User: A lysine on one strand of HypC, a hydrogenase maturation factor from Pseudomonadota, meets this antibody Fv through both charge and backbone hydrogen bonds.

Target: MCLAIPAKITALLPDGMAKVSLDGVSKVISVALIDDPAVGDYVVLHVGYALTKIDAEEAQRTLELLAEAGALAAPVPEGAA

Starting binder: VH: QVQLQESGPGLVKPSETLSLTCTVSGFLDSFDEKHWVRQAPGKGLEWLGVIAFFDFTLYNTPFTSRLTISVDTSKNQFSLKLSSVTAADTAVYYCARIDWFGNVHWGQGTLVTVSS VL: EIVLTQSPDFQSVTPKEKVTITCRASQSVESHLHWYQQKPDQSPKLLIKHASTLVSGIPSRFSGSGSGTDFTLTINSLEAEDAATYYCQQDYSATDTFGQGTKLEIK

What surrounds that lysine?

Model: All structures and binding changes here are computed, not measured. HC and LC mark the binder's heavy and light chains, each numbered sequentially. The lysine, target Lys19, faces CDR-L3, while CDR-H2 covers a hydrophobic patch around target Met17 and Val28. Each step makes swaps in the template, the best design so far.

User: Imagine a version differing only by LC Glu30Asp/Asp91Lys. How does its affinity compare?

Model: Predicted affinity is lower. In CDR-L1, LC Asp30 preserves the salt bridge to target Lys8. In CDR-L3, LC Lys91 keeps its backbone hydrogen bonds to target Lys19 and Ser26 but loses the packing against Ser26. Positive charge near that lysine may also hurt.

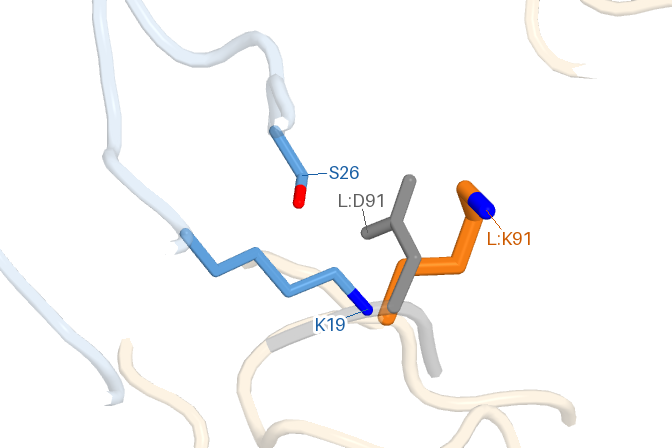
LC Asp91Lys, with the old side chain gray, the new one orange, and target Lys19 and Ser26 blue. Dashes in these pictures mark polar contacts in a single prediction; some don't hold up in repeat predictions, and the text doesn't count them.

User: Does HC Trp100Phe/LC Glu30Asp hold on more tightly?

Model: Seemingly not; its modelled grip loosens. HC Trp100, in CDR-H3, rests against target Leu22 and Lys27, whereas the smaller phenylalanine keeps only the Lys27 contacts. The LC salt bridge survives, though either swap could be responsible.

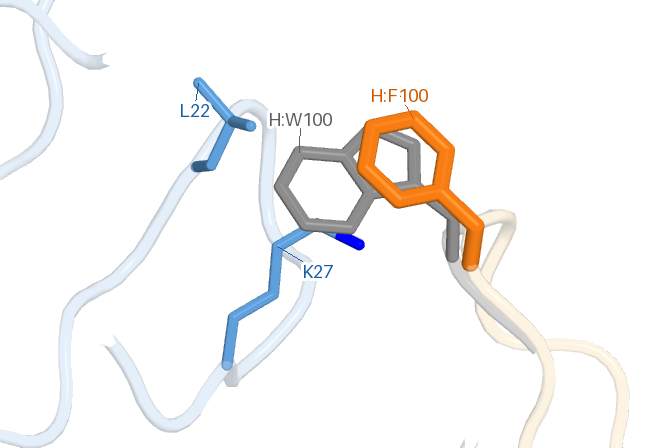
HC Trp100Phe beside target Leu22 and Lys27.

User: Your verdict on LC Asp91His/Tyr92Glu: tighter, looser or the same?

Model: Far looser, by prediction. The original pair's backbone bonds to target Thr10, Lys19 and Ser26, and the tyrosine lies against Thr10. The variant cannot be placed reliably, so its contacts are unknown.

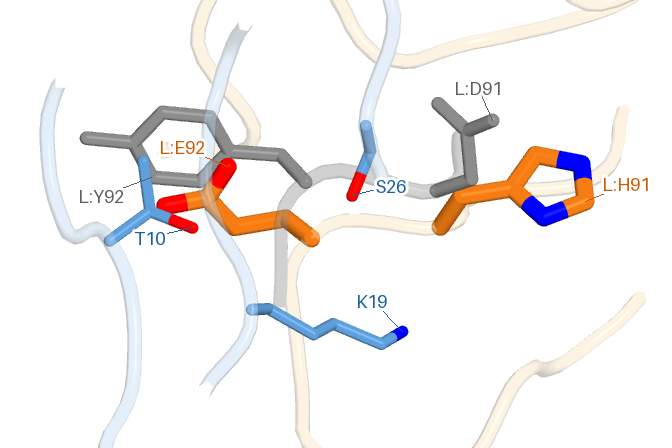
LC Asp91His/Tyr92Glu with target Thr10, Lys19 and Ser26.

User: How does LC Glu30Gln/Thr53Leu change engagement?

Model: It greatly weakens predicted engagement. Neutral glutamine cannot form the salt bridge to target Lys8, while LC Thr53, in CDR-L2, has no stable contact to lose. The missing charge is a plausible cause, but the variant's structure is uncertain.

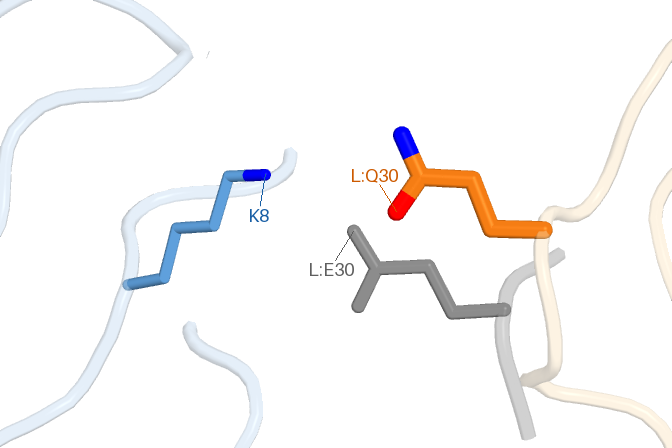
LC Glu30Gln near target Lys8.

User: Does HC Glu33Ser/Gly102Glu favor or disfavor binding?

Model: It is expected to disfavor binding. HC Glu33, in CDR-H1, hydrogen-bonds to the backbone of target Val28, and HC Gly102, in CDR-H3, grazes target Val25. Serine may be too short or glutamate too bulky; there is no dependable pose to judge from.

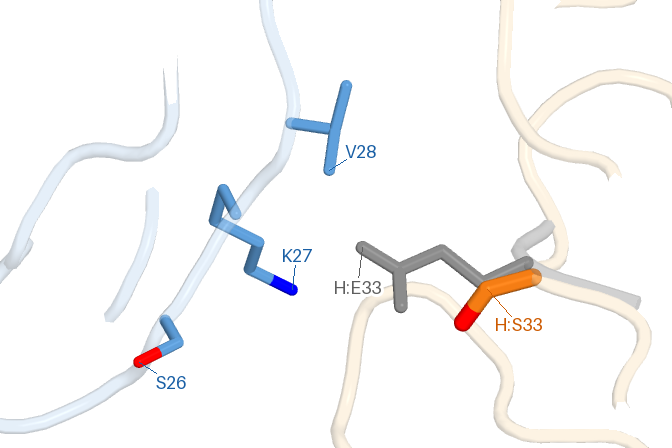
HC Glu33Ser with target Ser26, Lys27 and Val28.

User: Does the Fv bind better with HC Phe56Tyr/Trp100Met?

Model: Yes, it is predicted to, and this becomes the template. In CDR-H2, HC Tyr56 stays against target Leu13, Met17 and Val28 and trades packing on Pro14 for a hydrogen bond to its backbone. HC Phe53 gains contact with target Val47, and HC Leu58 with target Leu13. These gains may offset HC Met100, which gives up tryptophan's contacts and only brushes target Val25.

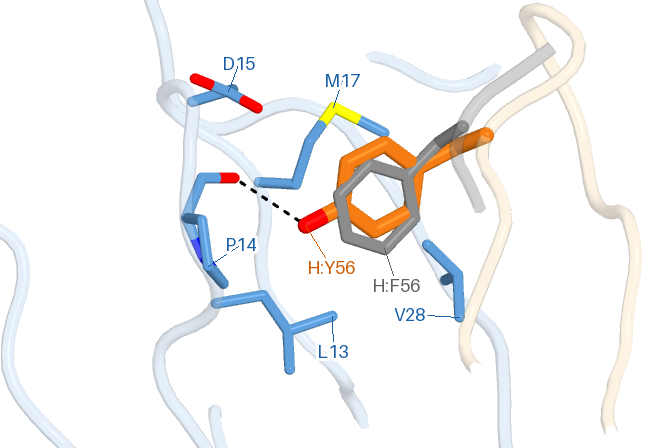
HC Phe56Tyr among target Leu13, Pro14, Met17 and Val28.

User: Picture the new template with HC Gly102Met/LC Glu30Gln. How does affinity compare?

Model: Computed affinity is much lower. No trustworthy pose emerges, but methionine adds bulk beside target Val25, and glutamine removes the charge paired with target Lys8. Both variants carrying that glutamine fare badly, suggesting the charge matters.

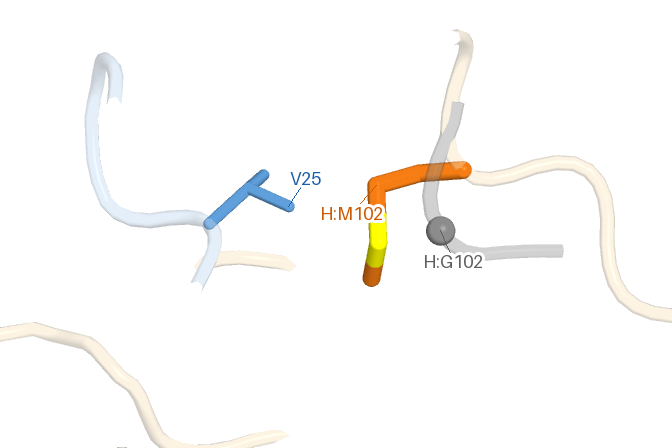
HC Gly102Met near target Val25.

User: Does LC Asp91Leu/Ala94Trp grip more tightly?

Model: Seemingly not; the predicted grip loosens sharply. LC Asp91 normally meets target Lys19 and Ser26, and LC Ala94 skims target Ala11, Leu13 and Lys19. Lost polarity or added bulk could disturb CDR-L3, though the new arrangement is unresolved.

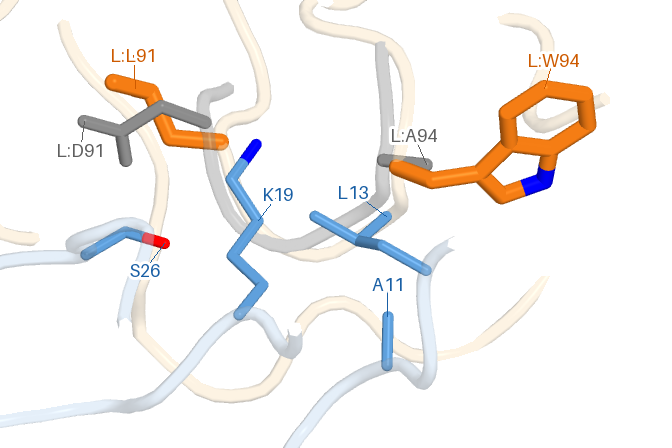
LC Asp91Leu/Ala94Trp with target Ala11, Leu13, Lys19 and Ser26.

User: Tighter, looser or the same for HC Phe53Asp/LC His32Val?

Model: Looser, in the prediction. In CDR-H2, aspartate loses the ring's packing against target Val47 and Gly48. In CDR-L1, histidine hydrogen-bonds to target Ser21 and also covers Gly24, Val25 and Ser26, whereas valine scarcely reaches Ser21. Either loss could count.

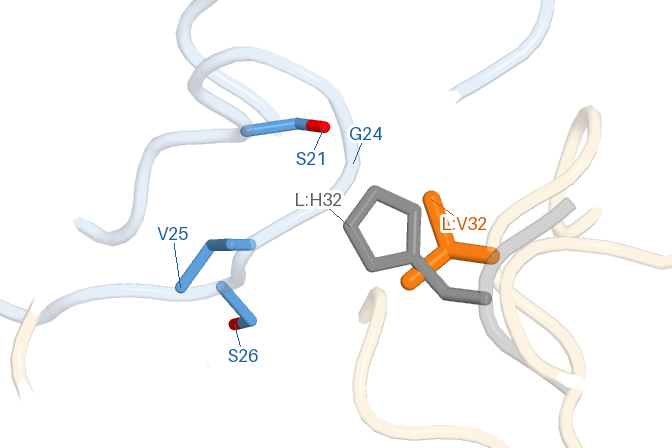
LC His32Val with target Ser21, Gly24, Val25 and Ser26.

User: What does LC Asp91Glu/Ser93Glu do to engagement?

Model: Modelled engagement weakens greatly. Both original residues bond to target Lys19 through their backbones, and the variant has no reliable placement. Extra negative charge near the lysine is apparently insufficient; side-chain length may matter too.

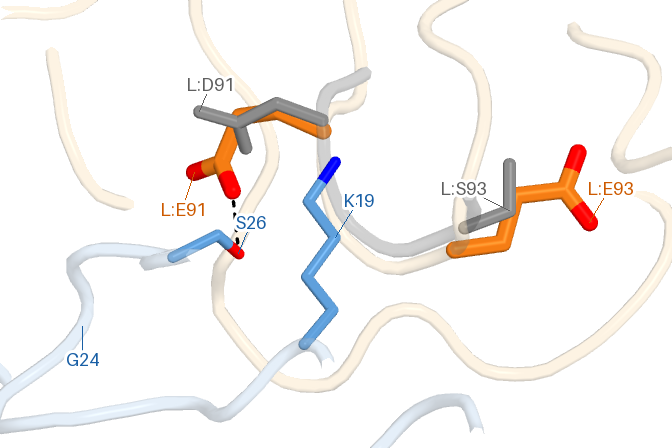
LC Asp91Glu/Ser93Glu with target Lys19, Gly24 and Ser26.

User: Is HC Phe101Tyr/LC Ser31Asn favorable for binding?

Model: It is predicted to be unfavorable. Either ring at HC 101, in CDR-H3, merely grazes target Val25, and neither residue at LC 31, in CDR-L1, makes lasting contact. The contacts do not explain this result.

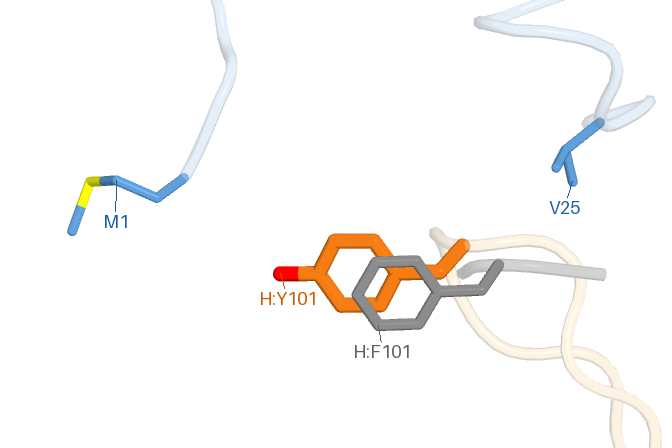
HC Phe101Tyr with target Met1 and Val25.

User: Is binding better with HC Phe31Asn/Met100Trp?

Model: Yes, computed binding improves, and both swaps join the template. Tryptophan again lies against target Leu22 and Lys27, with its backbone bonded to Lys27, and HC Phe54 picks up target Gly48. In CDR-H1, asparagine forfeits phenylalanine's contacts with target Lys27 and Val47. The restored indole plausibly outweighs that loss, but neither swap is tested alone.

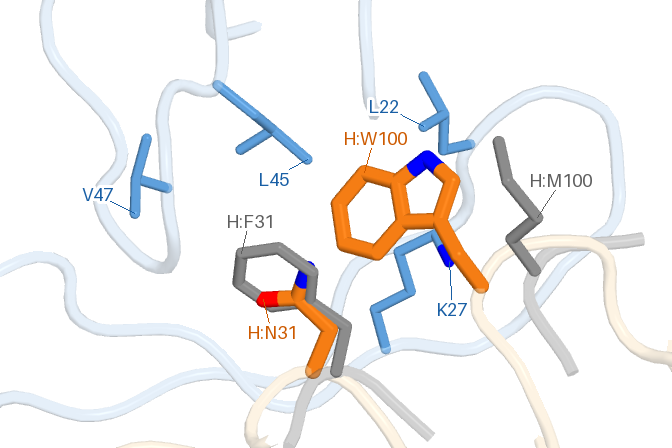
HC Phe31Asn/Met100Trp with target Leu22, Lys27 and Val47.

User: Suppose this template takes HC Glu33Arg/Tyr56Phe. Where does affinity go?

Model: Lower, as modelled. Arginine bonds to the backbone of target Ser26 instead of Val28 and brings positive charge close to target Lys19, probably causing repulsion. Phenylalanine loses the hydrogen bond to target Pro14. Among other shifts, HC Trp100 slips off target Leu22.

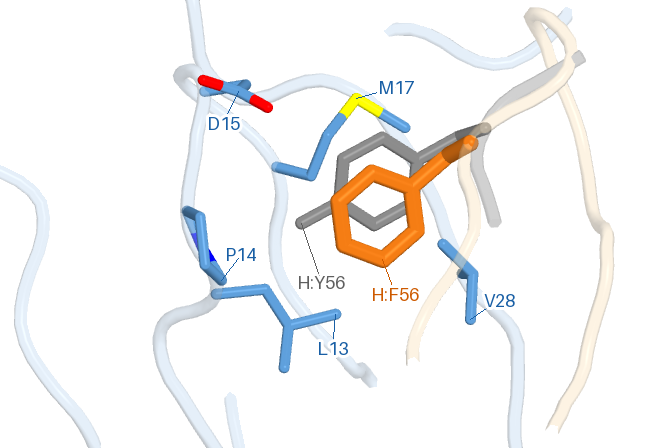
HC Tyr56Phe among target Leu13, Pro14, Met17 and Val28.

User: Does LC Ser31Asn/Tyr92Phe hold on more tightly?

Model: Seemingly not; its predicted grip stays similar, and the template stands. Phenylalanine preserves both the packing and the backbone bond to target Thr10, so the hydroxyl looks dispensable. Asparagine adds only a glancing touch on target Ala74 and Pro75.

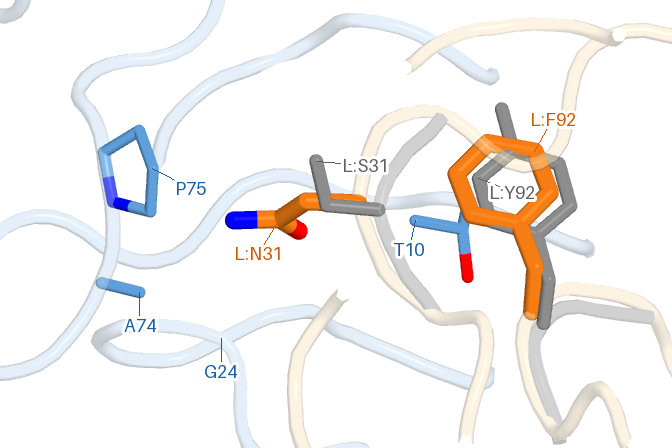
LC Ser31Asn/Tyr92Phe with target Thr10, Ala74 and Pro75.

User: And the verdict on HC Phe53Ile/Tyr56Phe?

Model: Tighter, by prediction, so both swaps enter the template. Isoleucine makes only light contacts where the ring lay against target Val47 and Gly48, but neighboring HC Phe54 gains target Met17 and Ser30 while keeping Gly48. HC Phe56 exchanges the hydrogen bond to target Pro14 for packing, and HC Leu58 leaves target Leu13. CDR-H2 may fit better as a whole.

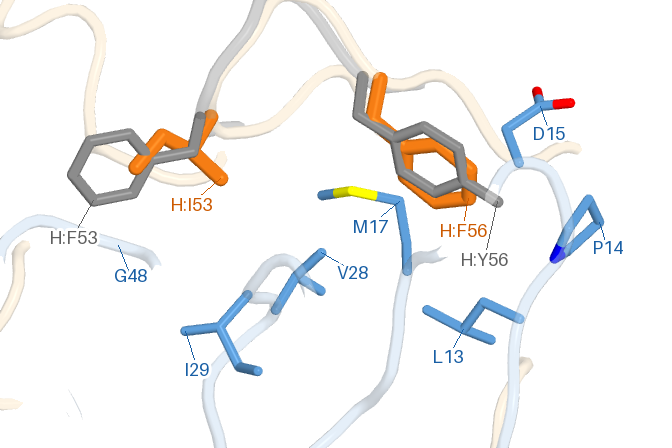
HC Phe53Ile/Tyr56Phe with target Pro14, Met17, Val28 and Gly48.

User: How does HC Phe56Trp/LC His32Ser affect engagement?

Model: It greatly weakens expected engagement. The new tryptophan hydrogen-bonds to target Asp15 and the Pro14 backbone, and HC Trp100 gains target Pro75. Serine, however, loses all of histidine's contacts around target Ser21, which probably outweighs those additions.

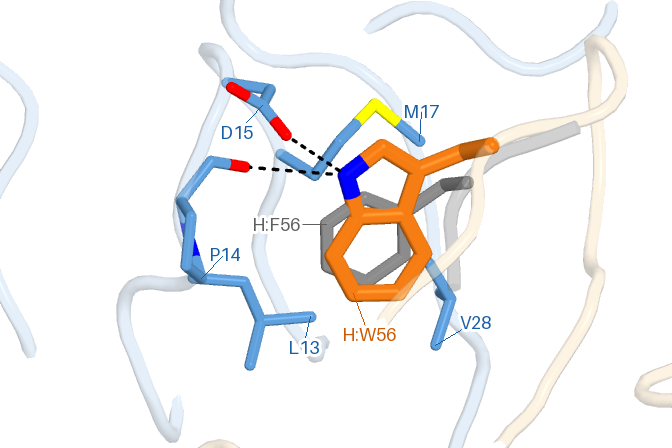
HC Phe56Trp among target Leu13, Pro14, Asp15, Met17 and Val28.

User: Does LC Asp91Leu/Ala94Leu favor or disfavor binding?

Model: It strongly disfavors predicted binding. LC Leu91 retains the backbone bonds but no longer nestles against target Ser26, and LC Leu94 keeps only alanine's faint contact with target Leu13. Hydrophobic bulk may suit the polar surroundings of target Lys19 poorly.

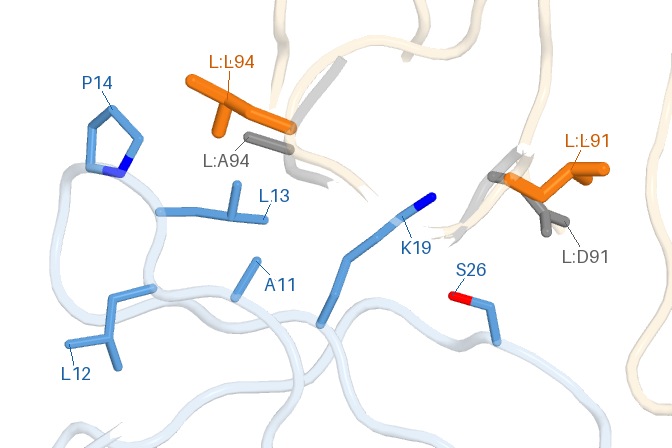
LC Asp91Leu/Ala94Leu with target Leu13, Lys19 and Ser26.

User: Which design ranks highest overall?

Model: The one differing from the start by HC Phe31Asn/Phe53Ile, with HC Phe56 and Trp100 back in place. It is predicted to bind far better than the start, with a confidently modelled interface.

Its sequence: VH: QVQLQESGPGLVKPSETLSLTCTVSGFLDSNDEKHWVRQAPGKGLEWLGVIAIFDFTLYNTPFTSRLTISVDTSKNQFSLKLSSVTAADTAVYYCARIDWFGNVHWGQGTLVTVSS VL: EIVLTQSPDFQSVTPKEKVTITCRASQSVESHLHWYQQKPDQSPKLLIKHASTLVSGIPSRFSGSGSGTDFTLTINSLEAEDAATYYCQQDYSATDTFGQGTKLEIK

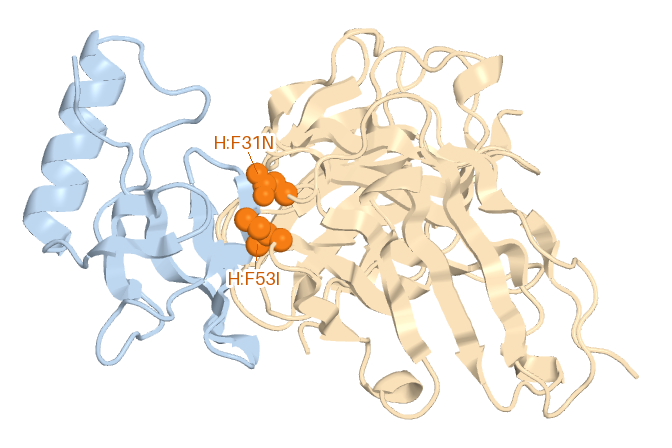
The whole complex, with the target pale blue, the binder pale orange, and the HC Phe31Asn/Phe53Ile side chains as orange spheres.

User: What does this target want from a binder?

Model: The swaps come in pairs, so individual preferences are inferences. On the heavy chain, the predictions favor hydrophobic cover: small HC Ala52 against target Val28, aromatic HC Phe54 against target Met17 and Tyr49, phenylalanine or tyrosine at HC 56, and probably tryptophan at HC 100 over target Leu22 and Lys27. HC 31 and 53 need no ring.

On the light chain, they favor a precise polar fit: acidic LC Glu30 and Asp96 opposite target Lys8 and Lys19, LC His32 at target Ser21, and LC His50 at target Gly24. LC 91 to 93 supply backbone hydrogen bonds, with aspartate preferred at 91 and either tyrosine or phenylalanine at 92.

They argue against neutralizing LC 30, shrinking LC 32, adding bulk to CDR-L3, or placing positive charge near target Lys19.